# Mutating a minibinder against a Stenotrophomonas DUF596 protein

A site built mostly from loops, with aromatic side chains among acidic ones and exposed backbone groups, poses a mixed chemical problem. A binder has to cover the nonpolar surfaces while giving partners to the polar groups it shields from water. Here a 69-residue minibinder faced such a site on a DUF596 domain-containing protein from an unclassified Stenotrophomonas.

Target sequence: MDRVAASMRSGHLPIHMTLGPLTNDQLSLFIGEVSMCGIDAVWYKTYDFHPVLGFQKRVEMFLQVISAILERGLAKLQSADQILTAPVEEQVSQFREAWPSADDWDEDFFWVSKSGIGWTPSGLVWIAADGSEFWT

Starting binder: MRKPTPNELIFNFRRIYGYASNPEKYSKEKLKKLLSAMEYFIKELEKEKMDPKLISKFKKQYEELKKEV

Computed backbone of the complex, before any changes:
Amino acid sequence: MDRVAASMRSGHLPIHMTLGPLTNDQLSLFIGEVSMCGIDAVWYKTYDFHPVLGFQKRVEMFLQVISAILERGLAKLQSADQILTAPVEEQVSQFREAWPSADDWDEDFFWVSKSGIGWTPSGLVWIAADGSEFWT
Amino acid sequence: MRKPTPNELIFNFRRIYGYASNPEKYSKEKLKKLLSAMEYFIKELEKEKMDPKLISKFKKQYEELKKEV
């Protein structure tokens, strides 16, 4: 019975992460695992990639992934049924401006603060290969 | 943290309503937080003088969920 070899080959996410920005290969792996999912799935996926990370660095990882999704044309952001068309950096800055403090963050709900008044600027609309939109 | 725009208020009311519509996933304490957020978004939409039909719909949704808690 070869349990060690089997465990090293199957379903295994990379167990080492740099503390710096994700590489393009890491971004591709990350995005593939959250494709067609809501924006909250991106936040929760950061824990799979880096289980122990400071709050602000996790926010920056989330924003790096959102930026990559938008820059690669894989999805758009929407708010109140309106597709956002501003430059990617401007759209990402809206998340940064809206983000609650670490002390007010409620880990049980994406963007619902401990005070009960949290909000996120927008959500994901995925673009399929044929150009059709999948609204999350 | 800046104040949300009217579109962001609408988007987030709908998002939080979606969570609260599955109440079995949450404790009563968490459900009260979701309801409190919905009430906040409605009050801010009223201050922004948004479409009365939209605000009335959101109030009805809020009150229906509030009865379940």

Every structure, and every gain, loss or lack of change, was estimated by computation and never measured. Each variant was made from the template, meaning the best design up to that point. Mutated residues always belong to the binder.

## P4A/F11M

In the starting template, P4 rested on target W119, and F11 in the first helix lay against target Q78, S79 and T120 through G123. The variant was predicted to bind worse and was dropped. A4 still reached W119, but M11 kept only T120 through S122, and binder N7 lost its hydrogen bond to target Q82. A flexible methionine may cover this surface less well than a ring.

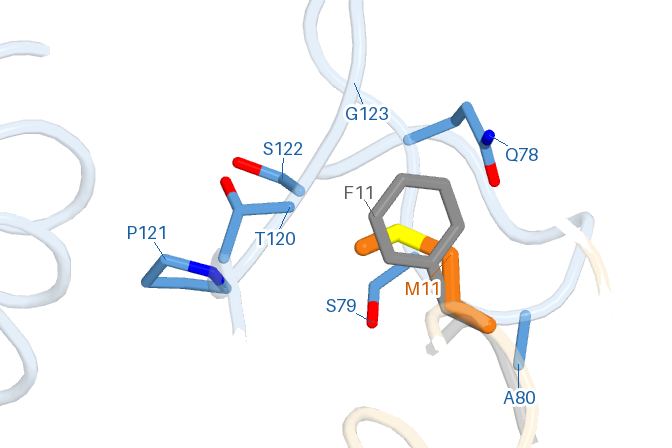
F11M is shown by target Q78, S79 and T120 through G123, with the old side chain gray, the new one orange and target residues blue. Only one of the repeated predictions is pictured each time, with dashes for its possible hydrogen bonds; the discussion ignores those that don't recur across predictions.

## F11L/R14G

The same ring was replaced along with R14, which formed a salt bridge to target D81. A weaker binder was expected, and no reliable placement emerged. Lost ring contacts, the missing charge or glycine's tendency to loosen helices could each have contributed.

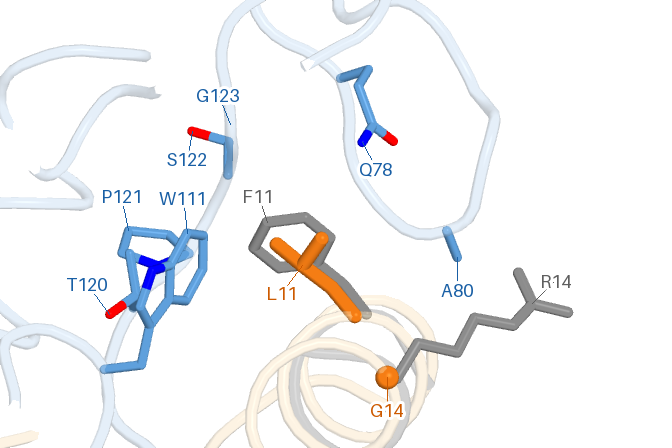
F11L/R14G appears beside target Q78, A80, W111 and T120 through G123.

## E8Q/N12Y/K30R

E8 touched target W119 and P121, while N12 lay against target W119 and T120 and hydrogen-bonded to the T120 backbone. K30 met target F109 and paired with D108. The mutations were predicted to be very harmful, leaving the binding geometry uncertain. Tyrosine may have been too large to replace asparagine so near the target backbone.

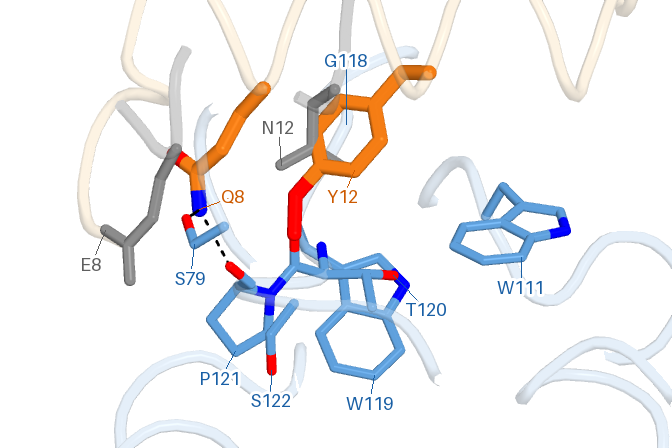
N12Y and E8Q are shown with target W111 and G118 through S122.

## E8L/R15M/Y40E

Besides E8 on target W119 and P121, this variant changed R15, which touched target T120 and bonded to the F110 backbone, and Y40, which lay on target I117. Predicted binding was far worse, with no dependable complex. One possible cost was a carboxylate facing nonpolar isoleucine.

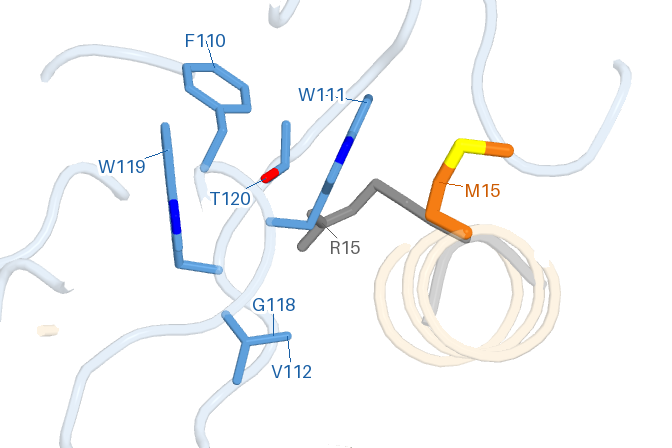
R15M is drawn near target F110, W111, V112 and T120.

## I16K/A37L/Y40V

I16 and A37 grazed target V112 and G116, respectively, and Y40 covered target I117. This variant was expected to be a much weaker binder and could not be placed with confidence. Leucine might have crowded the target loop, or lysine and valine might have unsettled the binder's helices.

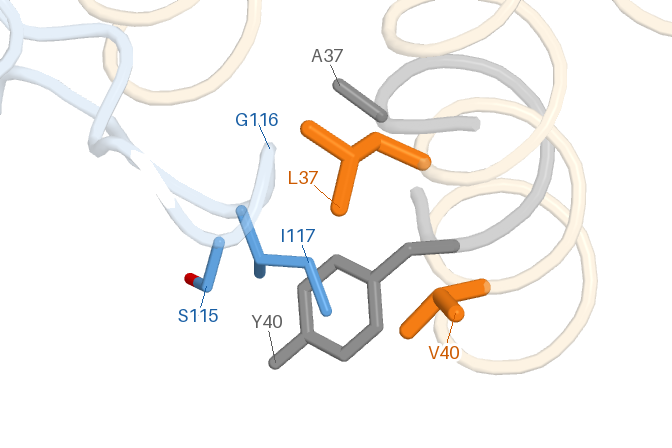
Y40V and A37L, overlaid on the earlier design's pose, appear by target S115, G116 and I117.

## N7R/N12R

N7 touched target A80 and hydrogen-bonded to Q82, and N12 bonded to the backbone of target T120. The arginines were predicted to be strongly harmful, and their contacts could not be established. Long, charged side chains probably could not reproduce asparagine's close-range hydrogen bonds.

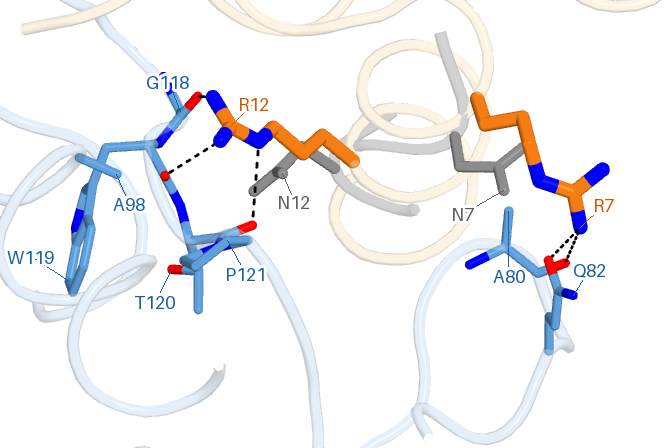
N7R/N12R is shown with target A80, Q82 and G118 through P121.

## E8N/F11L

E8 and F11, a helical turn apart, together covered target W119 through G123, with the ring also reaching Q78 and S79. The variant was predicted to bind far worse and had no trustworthy orientation. Shortening both side chains may have removed too much contact from one patch.

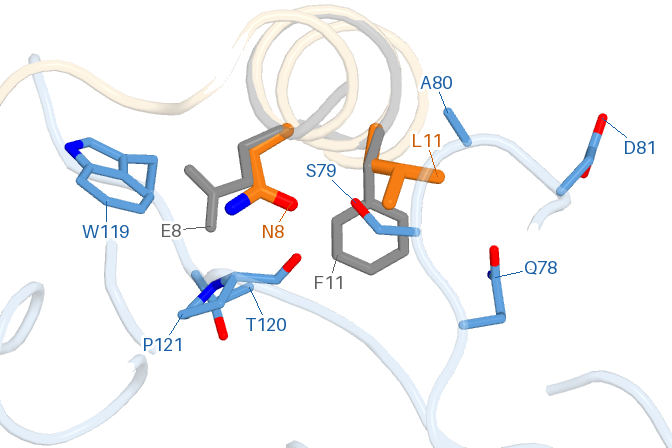
E8N/F11L, laid onto the earlier design's pose, is seen by target Q78 through D81 and W119 through P121.

## R2H/F41Y

R2 hydrogen-bonded to target Q94 and held target E97 through a salt bridge and a backbone hydrogen bond. Both R2 and F41 touched target W119. The pair of mutations was predicted to be harmful.

H2 bonded to target S79 instead, and Y41 to the backbone of target G118. Binder N7 left target A80 and Q82 for D81, binder Y19 met target Y44, and binder M1 lost target A98. This suggests a shifted binder whose new hydrogen bonds did not repay what was lost.

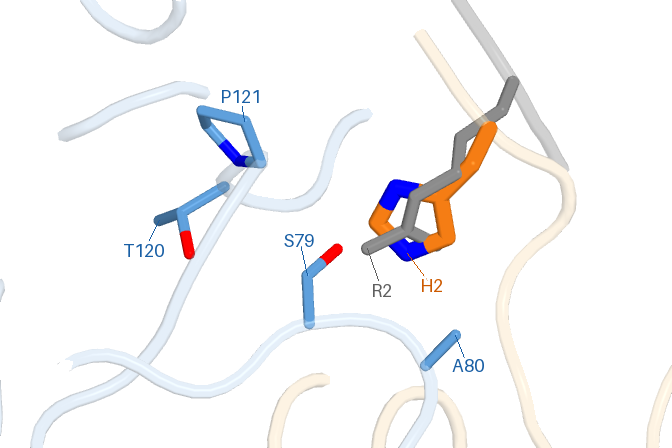
R2H is shown near target S79, A80, T120 and P121, with the old binder laid onto the new pose.

## R2L/N7V/Y40M

Nonpolar side chains replaced R2 at target Q94 and E97, N7 at target A80 and Q82, and Y40 at target I117. Binding was expected to weaken, and the complex was too uncertain to interpret. Neither leucine nor valine can form side-chain hydrogen bonds, which may explain part of the loss.

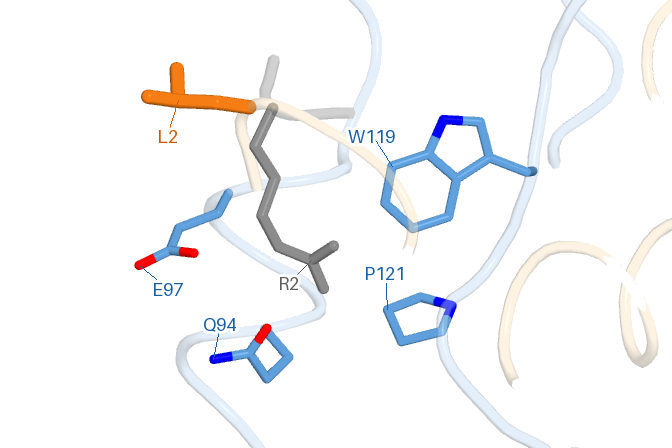
R2L, superimposed on the earlier design's pose, appears with target Q94, E97, W119 and P121.

## E8N/K33D/L34W

E8 lay on target W119 and P121. In the second helix, K33 paired with target D106 and L34 touched target F109. These mutations were predicted to be very harmful, and no convincing arrangement was found. Aspartate could have repelled D106, although the other mutations may also have mattered.

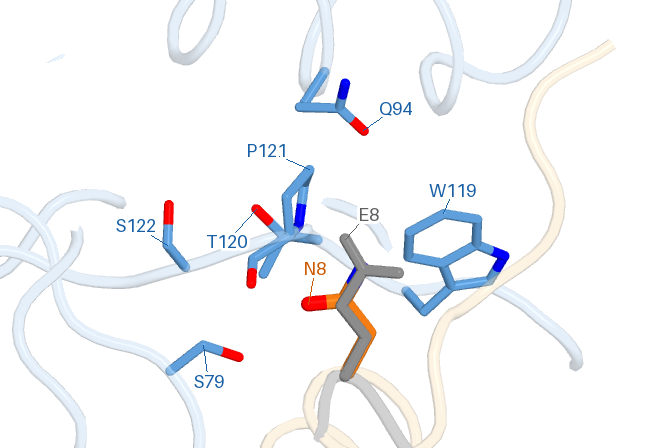
E8N is overlaid on the earlier design's pose beside target S79 and W119 through S122.

## R2H/K3M/E8M

R2 engaged target Q94 and E97, K3 only brushed target W119, and E8 contacted W119 and P121. A much weaker binder was expected, and its position remained unresolved. The charged residues near the N-terminus may have helped to orient it, but their separate roles were not isolated.

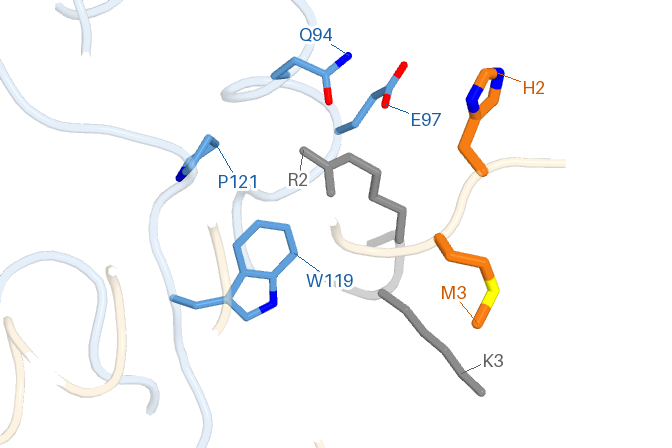
R2H and K3M, placed on the earlier design's pose, are drawn with target Q94, E97, W119 and P121.

## F11M/R14S

F11 spanned target Q78, S79 and T120 through G123, and R14 paired with target D81. The mutations were predicted to be harmful. M11 reached only target S79, P121 and S122, S14 found no lasting partner, and binder R15 lost its bond to the backbone of target F110. Reduced coverage and the missing salt bridge were both plausible causes.

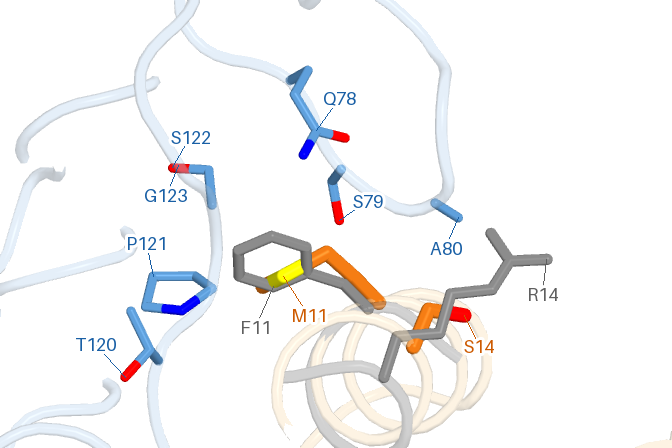
F11M/R14S appears with target Q78 through A80 and T120 through G123.

## R2S/N12R

This variant altered both the R2 salt bridge to target E97 and the N12 bond to the backbone of target T120. It was predicted to bind far worse, without a credible placement, so the starting design remained the template. As in the other variants at position 12, a large residue may have fitted poorly.

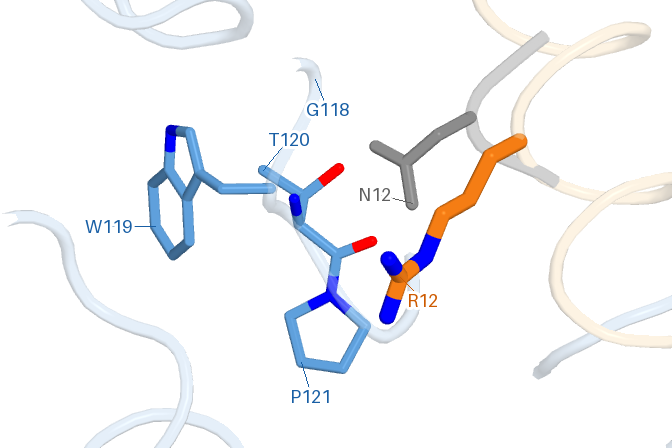
N12R is drawn beside target G118 through P121.

## R15Q/K33R

R15 touched target T120 and bonded to the backbone of target F110, while K33 formed a salt bridge to target D106. The variant was predicted to bind far better and became the template.

Q15 settled against target W111. R33 kept the salt bridge and added a hydrogen bond to the backbone of target V112. Elsewhere, binder M1 gained target W99 and I117 and binder R2 gained target A98, while binder R2, P4 and E8 came away from target W119. Arginine's broad guanidinium group can serve a carboxylate and a backbone carbonyl at once, which may have helped, but neither mutation was tested alone.

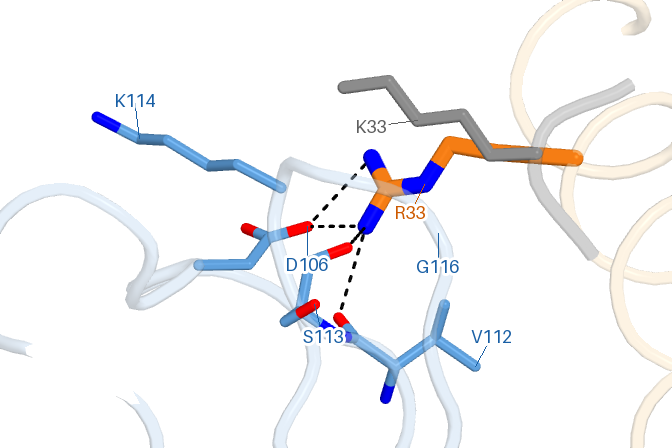
K33R is shown with target D106, V112 through K114 and G116.

## F11Y/G18K/Y19E

In this template, F11 contacted target Q78, S79, W111 and T120 through G123, and G18 had no regular partner. Y19 hydrogen-bonded to target D40 and W111 and lay against F109 and W111. The combination was predicted to be helpful, and all three mutations were carried forward.

Y11 retained target Q78, T120, S122 and G123, K18 grazed target T136, and the backbone of binder N7 gained a bond to target S79. E19 stayed on target W111 but brought its negative charge close to target D40, normally a cost. Tyrosine probably preserved the ring's fit, yet these contacts did not clearly explain the gain.

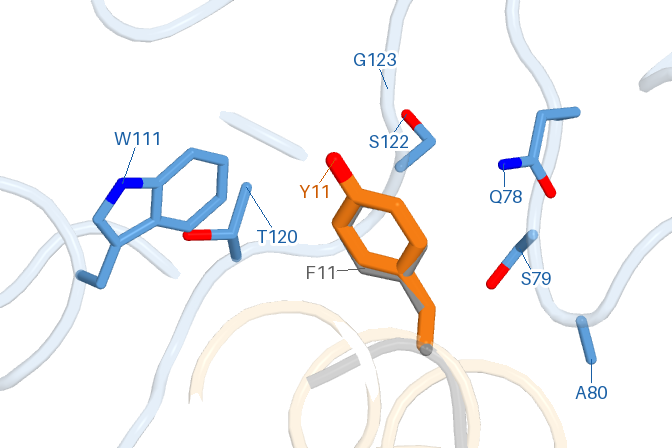
F11Y appears among target Q78 through A80, W111, T120, S122 and G123.

## M1K/F41M

M1 lay among target A98, P100, I117 and W119, and F41 rested on target G118. This variant was expected to be a weaker binder and was set aside. K1 kept only A98, M41 merely skimmed G118 and W119, and binder R2 lost its backbone bond to target E97. A charged lysine probably suited that nonpolar patch less well than methionine, although F41M may have shared the blame.

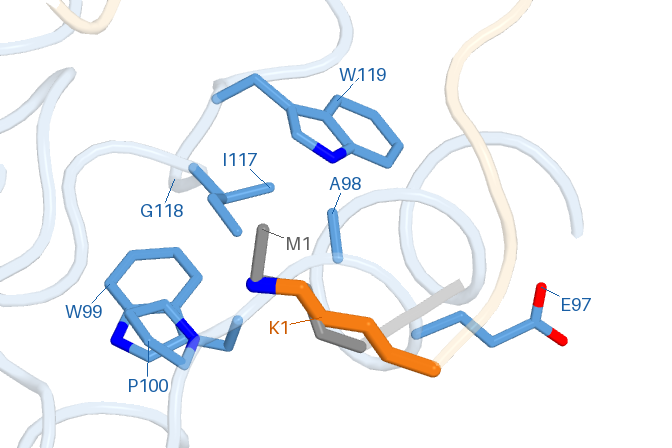
M1K is drawn near target E97 through P100 and I117 through W119.

## Y26R/K30Q

Y26, in the loop between the first two helices, leaned on target F109, while K30 made only light contact with target D108 and F109. Binding was predicted to worsen, so the template stood. R26 held no consistent contact, and Q30 remained as peripheral as the lysine. Loss of the aromatic pairing with F109 was the likeliest explanation.

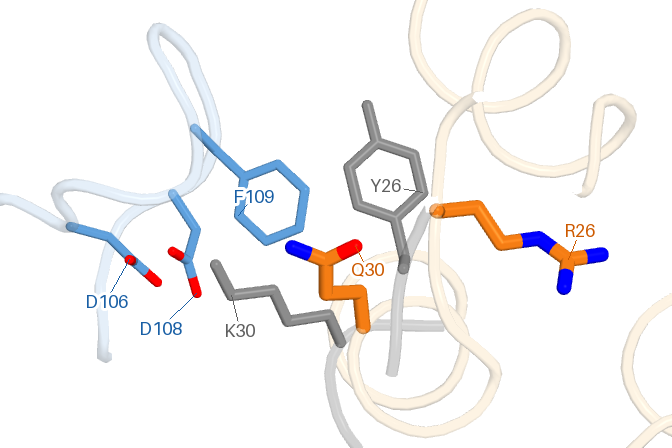
Y26R/K30Q is shown beside target D106, D108 and F109.

## Y17F/F41V

Y17 had no persistent contact with the target, and F41 lay on target G118. The variant was expected to be a stronger binder, and both mutations were kept.

Neither F17 nor V41 engaged the target steadily. Binder K18 gained a hydrogen bond to the backbone of target T136, while binder N12 lost its packing against target T120. Direct contacts did not account for the result; the mutations may have adjusted how the binder's helices sat together.

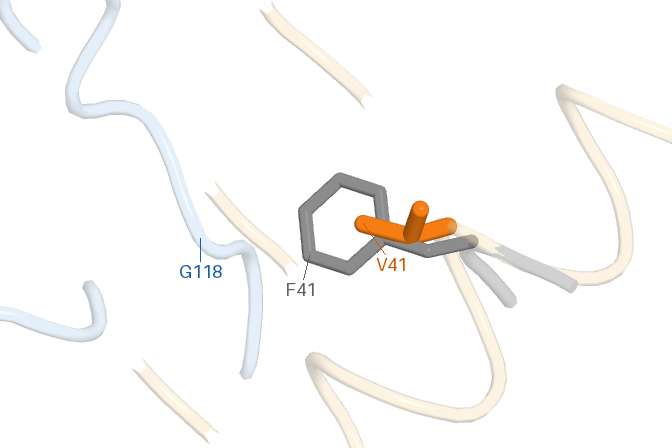
F41V appears with target G118.

## The design with F11Y/R15Q/Y17F/G18K/Y19E/K33R/F41V

This last template was the best design overall. It was predicted to bind far better than the start, and its interface was modelled with confidence.

Final binder: MRKPTPNELIYNFRQIFKEASNPEKYSKEKLKRLLSAMEYVIKELEKEKMDPKLISKFKKQYEELKKEV

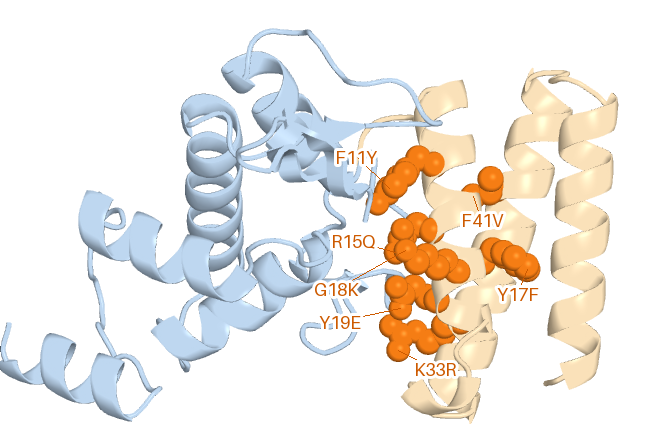
The whole final complex is shown with the target pale blue, the binder pale orange and the side chains that differ from the start as orange spheres.

## What this target wants from a binder

Because mutations always came in groups, preferences at single positions remain inferences. In the binder's first helix, the predictions favored an aromatic ring at position 11, spanning target Q78, S79 and T120 through G123, and a compact asparagine at 12, bonded to the T120 backbone. Around them, binder N7 met target S79 and A80, binder E8 met target P121, and binder Q15 met target W111.

They also favored arginines facing the target's acids: binder R2 at E97, R14 at D81 and R33 at D106, with R33 also reaching the backbone of target V112 and S113. Nonpolar contacts completed the interface, with binder M1 on target P100, binder Y26 and L34 on target F109, a small binder A37 by target V112 and G116, and binder Y40 on target I117. Position 41 did not need a ring.

The predictions went against every variant that put an aliphatic residue at 11 or a bulky one at 12, or that replaced binder R2, N7, E8, R14 or Y40. Variants with an acid at 33, or a positive side chain at 1 or 26, also fared poorly. The favored binder kept its rings on the target's nonpolar surfaces, its arginines beside carboxylates and its hydrogen-bonding groups within reach of the exposed loop backbone.